Q: What is the target, and where does the binder sit?

A: It is a DUF190 domain-containing protein from an Alphaproteobacteria bacterium, possibly just one domain of it. The binder, an antibody Fv, sits mainly on helices and their neighboring strands and loops. All structures and outcomes here are model predictions, so experiments might show different effects on binding.

Q: These are the sequences, numbered sequentially along each chain rather than by an antibody scheme.

Target: MQIPGEATRLRIHIGANDTFEREPLVDAIIARARAAGLAGATAWRGITGFGAASHIHRVELVLSHDLPVVIELIDDADRIEAFLPVVQQMIGTGLVTRDTVTVLRYGAITEEKREEE

Starting design: VH: QVQLVQSGAEVKKPGSSVKVSCKASGGTNEDYAFGWVRQAPGQGLEWVGSVHFKFGDTNYARKFQGRVTITADKSSNIAYMELTSLRFEDTAVYYCARLPPGGFGELPPRGEKPEEVWGQGTTVTVSS VL: QSALTQPPSASGSPGQSVTISCTGTYNDDGRVRLVSWYQQHAGKVPKLMIFEVSNRPSGVPDRFSGSKSGNTASLTVSGLQAEDEADYYCSSISFSENKLVFGGGTKLTVL

Modelled complex:
Amino acid sequence: MQIPGEATRLRIHIGANDTFEREPLVDAIIARARAAGLAGATAWRGITGFGAASHIHRVELVLSHDLPVVIELIDDADRIEAFLPVVQQMIGTGLVTRDTVTVLRYGAITEEKREEE
Amino acid sequence: QVQLVQSGAEVKKPGSSVKVSCKASGGTNEDYAFGWVRQAPGQGLEWVGSVHFKFGDTNYARKFQGRVTITADKSSNIAYMELTSLRFEDTAVYYCARLPPGGFGELPPRGEKPEEVWGQGTTVTVSS
Amino acid sequence: QSALTQPPSASGSPGQSVTISCTGTYNDDGRVRLVSWYQQHAGKVPKLMIFEVSNRPSGVPDRFSGSKSGNTASLTVSGLQAEDEADYYCSSISFSENKLVFGGGTKLTVL
């Protein structure tokens, strides 16, 4: 990923109690994003709100009685697009949005070899 | 270094099924998806589908949906591809492989070069 | 009919350069993504030559290069040698084909 540079931001809106194969859907998506080598993922929980159905690929948002959760992924466009089918197989309903952002800084503090195991 | 060793050649009749195995050895497969690619005689490569060893997630090419099942046995490090309702056109060499990119988790971690590994291929012949 | 179109053949003389194209067709509005190139000699398993459009794995000579412009990826083999005679396949990620697709292949002949 080029810094500074253009990147793609993916936002996945799901219910806090949504699941995939008997685990929390939030955790399932983040685990697969990490395994896919995405630059990072952040999830947060809305305080209040309601949704309208909006589709990139005909995914409908269904709000539970719990507050919504948003998962945000930012990476190069090709990597985000390669990950989209993973998300679409896991969500039954939900809002997924994509837009372009400019990454001004991405720290290089990660040292993959700092531990010997 | 991972090695992929496949089961032996098979001769099948139309309408039957075949199950090909692919044993992975010499490394860890936990974070990889393993794909199946076939090649009919004199023809090009064709993707069949994949399975992720860690998550069990599968992807099947649209052409094979409904006829193919791909599984992984994590305890034995063996992946399987079963193709049912065999046709003459299914005659091919079937490869298991670890391929970049595609499928679940097939992208390498950022900053790593992809490791490409192919099995030796399993010839499946469909004849009456 | 392949989702990725390659010319069926290409040829060049030793020392020349040859470019093989890989163009998206009906999937994903013709987009090609994270294109890889594979070399296959007769009777052998394929070998990865280029990944992520333009990167070479270790052990692949730098006379193999990849690029992309719009919906077309290209493999260029410069300084052709006899051992470059093989079939070449591109691959791309496709949503509509449920992840991975291959091109139809290009037979490269060294004259």

What happens with heavy-chain Pro100 to Asn plus light-chain Phe95 to Leu?

A: The design is more likely to bind, by the model, and becomes the best design so far. Heavy-chain position 100, in CDR-H3, has no lasting target contact either way. In CDR-L3, Phe95 lies against the target's Glu81, Leu84 and Pro85, while the smaller Leu keeps only Pro85. These contacts don't explain the gain.

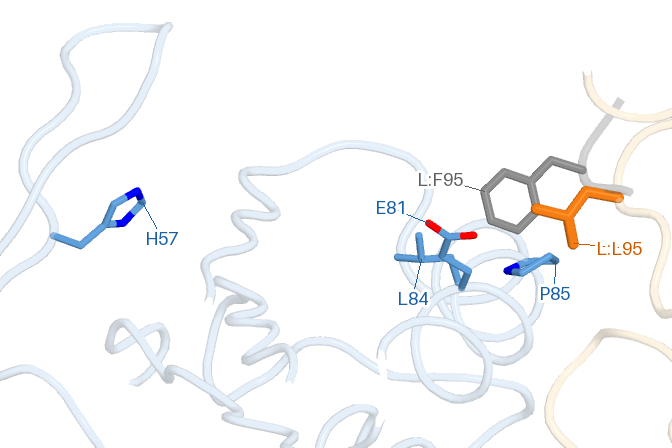
Light-chain Phe95 to Leu near target Glu81, Leu84 and Pro85, with the old side chain gray, the new one orange and target residues blue. Here and below, any dashes link polar atoms that lie close in one sampled model; the text follows the consensus of the predictions, so the two can differ.

Q: And changing light-chain Leu95 back to Phe?

A: This is expected to be a stronger binder still, and is carried forward. Leu rests on target Pro85, whereas the restored Phe only grazes Glu81. Elsewhere, heavy-chain Phe104 gains contact with target Gln89, heavy-chain Leu107 with Phe83, and light-chain Arg33 with Glu81. Heavy-chain Asn100 is now the only difference from the start, so it earns the credit, perhaps by letting CDR-H3 settle differently.

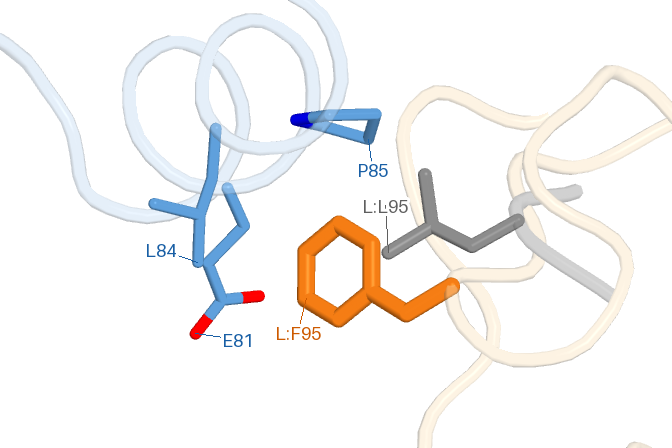
Light-chain Leu95 to Phe, with target Glu81, Leu84 and Pro85.

Q: What about heavy-chain Pro101 to Ile with light-chain Arg33 to Lys?

A: The model makes binding far less likely. Beforehand, Pro101 in CDR-H3 brushes target Ala35, and Arg33 in CDR-L1 lies against target Glu81 in a salt bridge. Afterwards, the antibody cannot be placed reliably. Lys keeps the charge, so losing proline's rigidity may matter more, but the edits aren't separated.

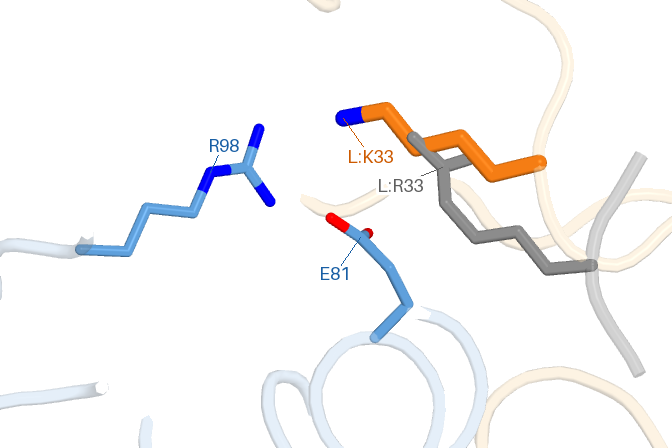
Light-chain Arg33 to Lys, with target Glu81 and Arg98.

Q: How does heavy-chain Pro108 to Val fare?

A: It is expected to be a stronger binder, and becomes the best design so far. Both residues hydrogen-bond to target Arg79 through their backbone. Neighboring heavy-chain Pro109 now settles on target Ala36, while light-chain Arg33 stops nestling against Glu81. A compact residue without proline's ring may let CDR-H3 fit more closely.

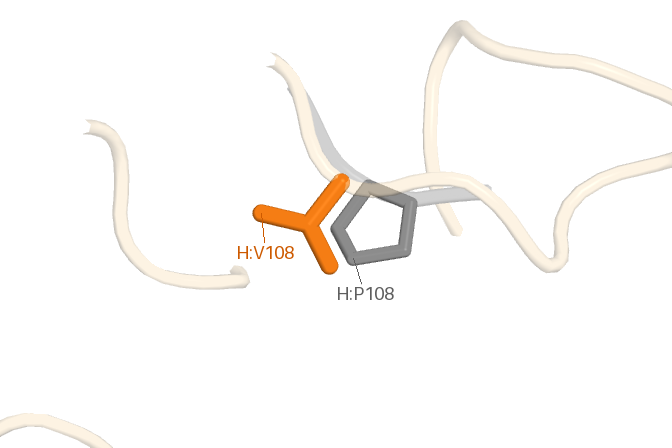
Heavy-chain Pro108 to Val, with no target residue near enough to draw.

Q: Heavy-chain Gly103 to Lys, together with light-chain Lys99 to Ile?

A: That design is much less likely to bind, by the model. Gly103 in CDR-H3 skims target Ala36 and Val86, and Lys99 in CDR-L3 has no consistent target contact. The variant has no dependable placement. A long, charged side chain may not fit where glycine sits, though either edit could be responsible.

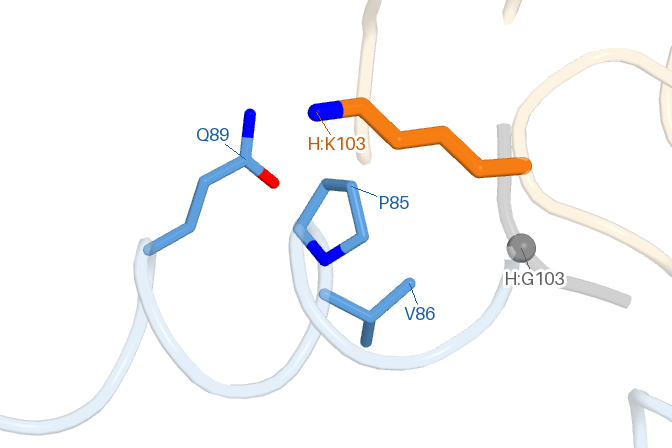
Heavy-chain Gly103 to Lys, with target Pro85, Val86 and Gln89.

Q: What comes of heavy-chain Phe104 to Asp and light-chain Lys99 to Glu?

A: A far weaker binder is expected. The Phe104 ring covers target Pro85, Val86 and Gln89, while light-chain Lys99 has no steady partner there. With both edits, the model finds no trustworthy complex. Asp is a poor match for that largely nonpolar patch, but the light-chain charge reversal may also contribute.

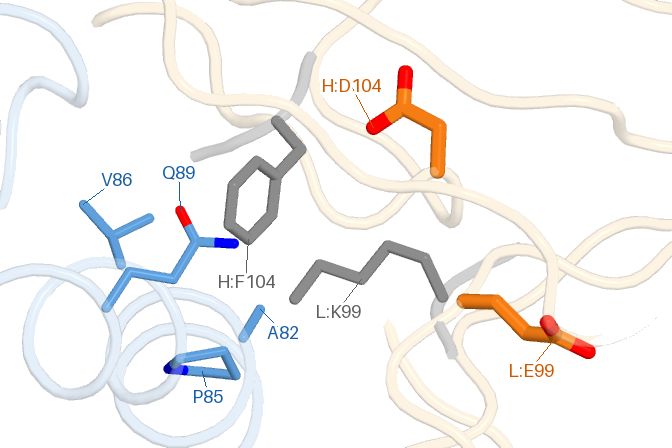
Heavy-chain Phe104 to Asp and light-chain Lys99 to Glu, overlaid on the earlier design's pose, with target Ala82, Pro85, Val86 and Gln89.

Q: And heavy-chain Asp57 to Asn?

A: Binding becomes much less likely, by the model. Asp57 in CDR-H2 sits against target Arg32 and forms a salt bridge with it. Asn, similar in size but neutral, only brushes Arg32, Val86 and Gln89. Light-chain Asn98 picks up target Pro85, which apparently cannot make up for the lost charge pair.

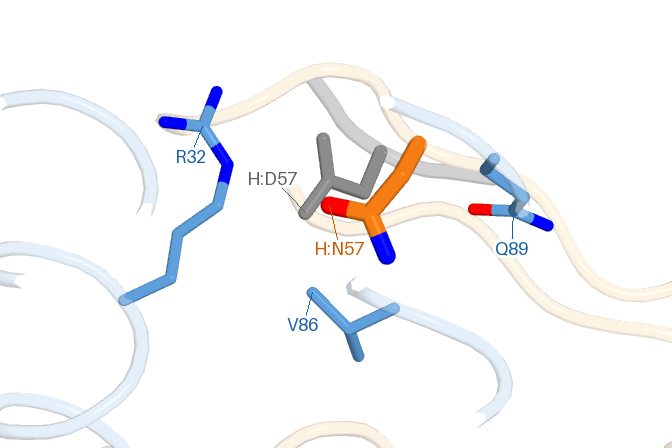
Heavy-chain Asp57 to Asn, with target Arg32, Val86 and Gln89.

Q: What does heavy-chain Leu107 to Arg do?

A: It is expected to make a much weaker binder. Leu107 in CDR-H3 nestles among target Ala36, Arg79, Ala82 and Phe83, and Arg keeps only Ala36. The antibody shifts, making some new contacts but pulling heavy-chain Phe104 off target Pro85 and Val86. A positive charge probably suits neither this greasy pocket nor the nearby Arg79.

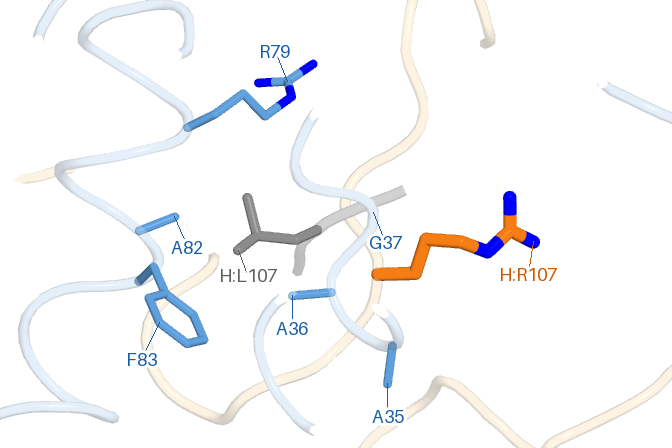
Heavy-chain Leu107 to Arg, with target Ala36, Arg79, Ala82 and Phe83.

Q: How about light-chain Leu34 to Tyr?

A: By the model, this design is far less likely to bind. Leu34 in CDR-L1 rests against target Asp78, and with Tyr no reliable arrangement emerges. The larger, stiffer ring may crowd the target's helix.

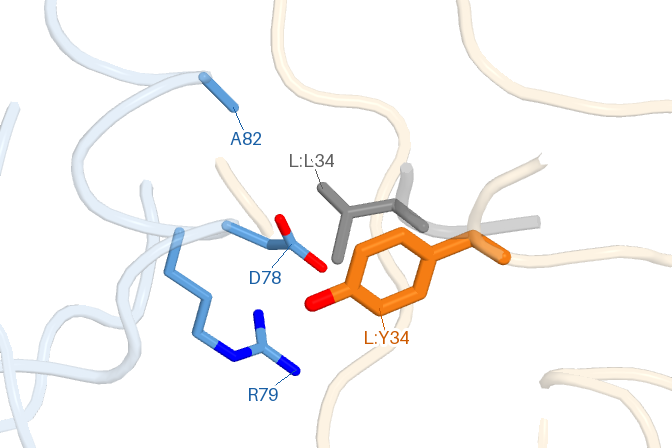
Light-chain Leu34 to Tyr, with target Asp78, Arg79 and Ala82.

Q: And light-chain Arg33 to Val?

A: It is about as likely to bind, by the model, so the best design so far keeps Arg. Arg33 touches target Asp78 and forms a salt bridge with Glu81, while Val retains only the Asp78 contact. The bridge seems dispensable, perhaps because light-chain Arg31 also pairs with Glu81.

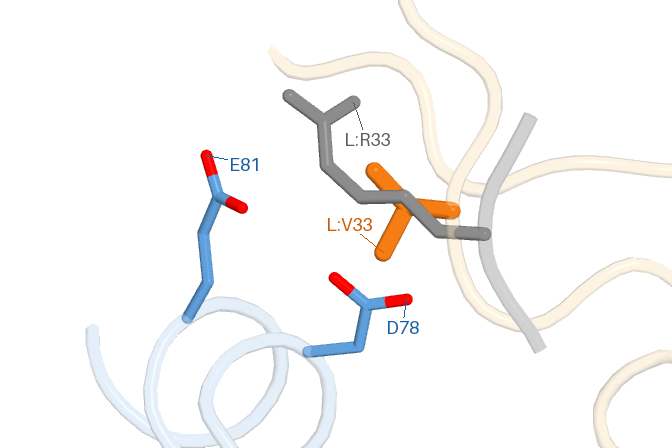
Light-chain Arg33 to Val, with target Asp78 and Glu81.

Q: What follows from heavy-chain Arg110 to Gly?

A: The expected result is a far weaker binder. Arg110 in CDR-H3 lies along target Met1, Ala39 and Tyr106, forms salt bridges with Asp75 and Asp76, and hydrogen-bonds backbone to backbone with Gly37, though it sits near the like-charged Arg79. With Gly, the model cannot settle on a placement. Removing the side chain altogether may leave the loop too loose and unanchored.

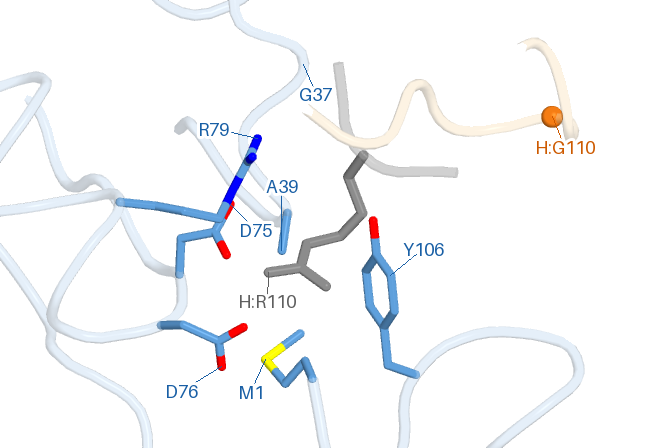
Heavy-chain Arg110 to Gly, overlaid on the earlier design's pose, with target Gly37, Asp75, Asp76 and Arg79.

Q: Heavy-chain Pro109 to Leu?

A: The model rates it much less likely to bind. Pro109 sits on target Ala36, whereas Leu only skims Ala35, Ala36 and Gly37. Heavy-chain Leu107 loses target Ala36 and Phe83, and heavy-chain Asp57 fits less closely against Arg32, although the light chain gains contact with Ala82. Proline probably holds the loop in a shape that seats its neighbors.

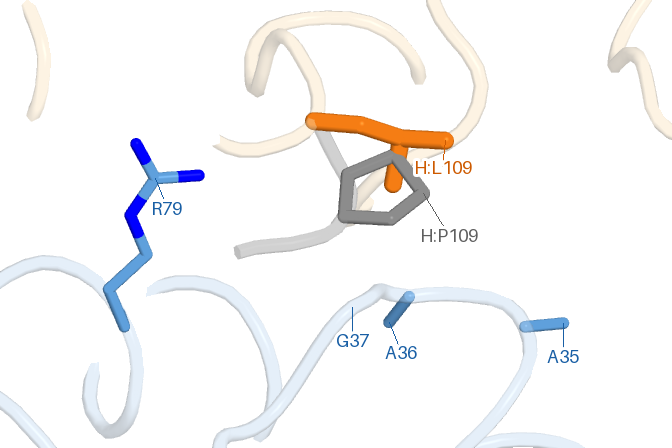
Heavy-chain Pro109 to Leu, with target Ala35, Ala36 and Gly37.

Q: What about heavy-chain Arg110 to Asn?

A: This is expected to be a binder of similar strength, and Arg stays. Asn gives up Arg's salt bridges and broad packing but keeps the backbone bond to target Gly37, adding hydrogen bonds to the Gly37 backbone and to Asp75. It also removes the like charge beside target Arg79. Taken with Gly, this suggests the position needs a polar anchor, but not necessarily a charge.

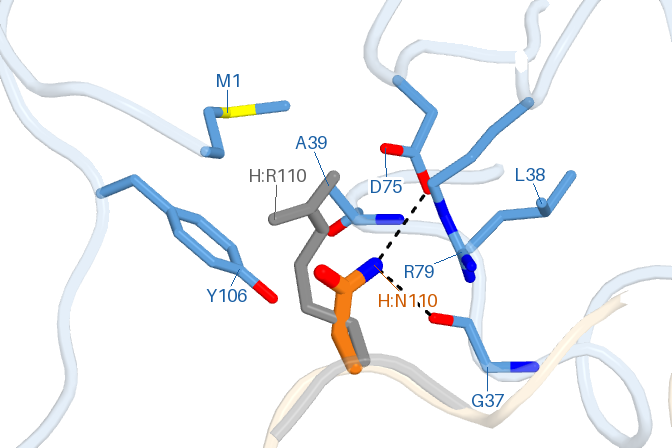
Heavy-chain Arg110 to Asn, with target Gly37, Asp75 and Arg79.

Q: And heavy-chain Asp57 to Tyr?

A: Binding is far less likely, by the model. Where Asp pairs with target Arg32, Tyr yields no credible complex. Like Asn it lacks the negative charge, and its bulk may add to the trouble.

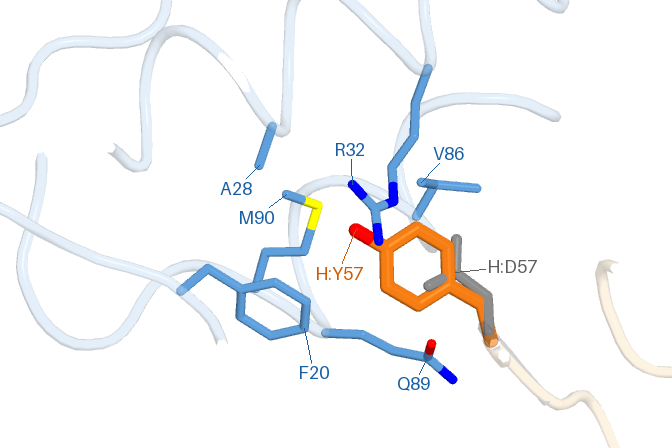
Heavy-chain Asp57 to Tyr, overlaid on the earlier design's pose, with target Arg32, Val86, Gln89 and Met90.

Q: How does heavy-chain Val108 to Trp turn out?

A: It is expected to be a much weaker binder. The backbone bond to target Arg79 survives, but heavy-chain Pro109 leaves target Ala36, and heavy-chain Arg110 loses Gly37 and Ala39. The light chain gains contacts with target Ala82 and Pro85. Trp's bulk seems to displace the adjoining stretch of loop.

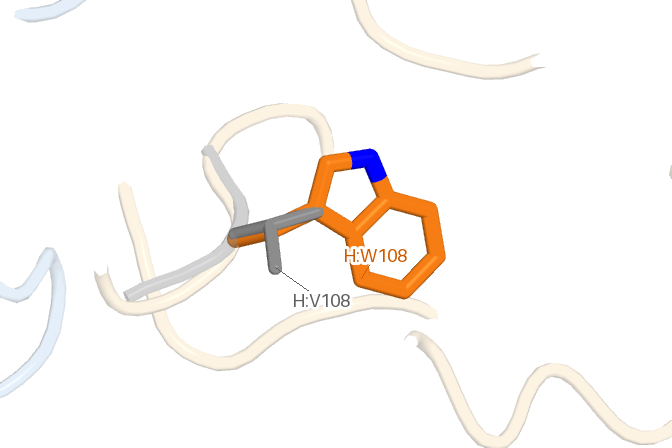
Heavy-chain Val108 to Trp, with no target residue within drawing range.

Q: What happens with heavy-chain Phe55 to Leu?

A: The design is much less likely to bind, by the model. Phe55 in CDR-H2 spreads over target Ala31, Arg32 and Ala35, while Leu reaches only Arg32. Heavy-chain Pro109 also loses target Ala36. The small alanines presumably leave a flat surface that a broad ring covers better.

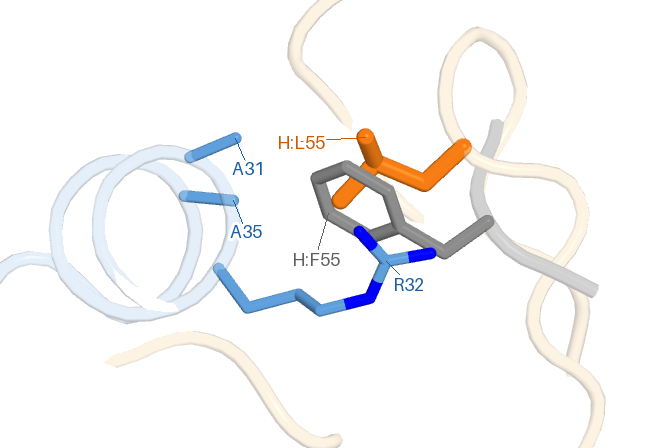
Heavy-chain Phe55 to Leu, with target Ala31, Arg32 and Ala35.

Q: And heavy-chain Asp57 to Gln?

A: A far weaker binder is expected. Gln hydrogen-bonds to target Arg32 and the Val86 backbone, and lies against Arg32 and Met90, but cannot form Asp's salt bridge. Asn, Tyr and Gln all lack the charge, which suggests it matters more than added contacts.

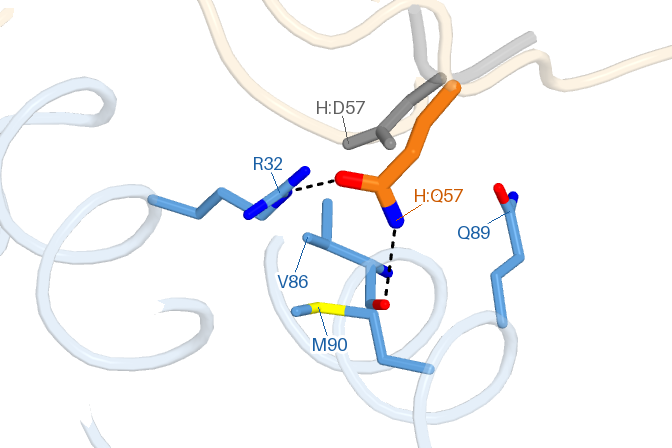
Heavy-chain Asp57 to Gln, with target Arg32, Val86 and Met90.

Q: Which design is best overall?

A: The one carrying heavy-chain Pro100 to Asn and Pro108 to Val, with the starting light chain. It is expected to be a far stronger binder than the start, and its interface is predicted with confidence.

Final design: VH: QVQLVQSGAEVKKPGSSVKVSCKASGGTNEDYAFGWVRQAPGQGLEWVGSVHFKFGDTNYARKFQGRVTITADKSSNIAYMELTSLRFEDTAVYYCARLNPGGFGELVPRGEKPEEVWGQGTTVTVSS VL: QSALTQPPSASGSPGQSVTISCTGTYNDDGRVRLVSWYQQHAGKVPKLMIFEVSNRPSGVPDRFSGSKSGNTASLTVSGLQAEDEADYYCSSISFSENKLVFGGGTKLTVL

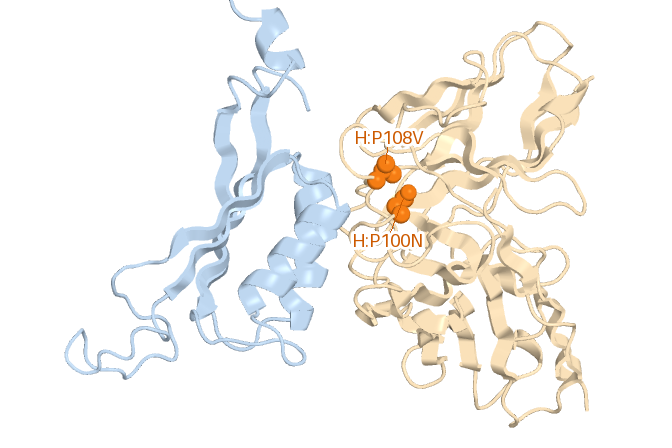
The whole final complex, with the target pale blue, the binder pale orange and side chains that differ from the start as orange spheres.

Q: What does this target want from a binder?

A: The predictions favor nonpolar cover for its helices. That means an aromatic ring at heavy-chain 55 over target Ala31, Arg32 and Ala35, and Leu at heavy-chain 107 among target Ala36, Arg79, Ala82 and Phe83. Heavy-chain Phe104 over target Pro85 and Val86 probably belongs here too, though it is never changed alone. On the light chain, they favor Leu over Tyr at 34 and Phe over Leu at 95.

They also favor a negative charge at heavy-chain 57, facing target Arg32, and Arg or Asn at heavy-chain 110, near target Gly37 and Asp75. Light-chain 33 can do without its charge. CDR-H3 shape appears important, with Asn preferred at heavy-chain 100, compact Val at 108 and Pro at 109.

By the model, the things to avoid are a neutral residue at heavy-chain 57, a smaller side chain at 55, a positive charge at 107, bulk at 108 or 109, and glycine at 110.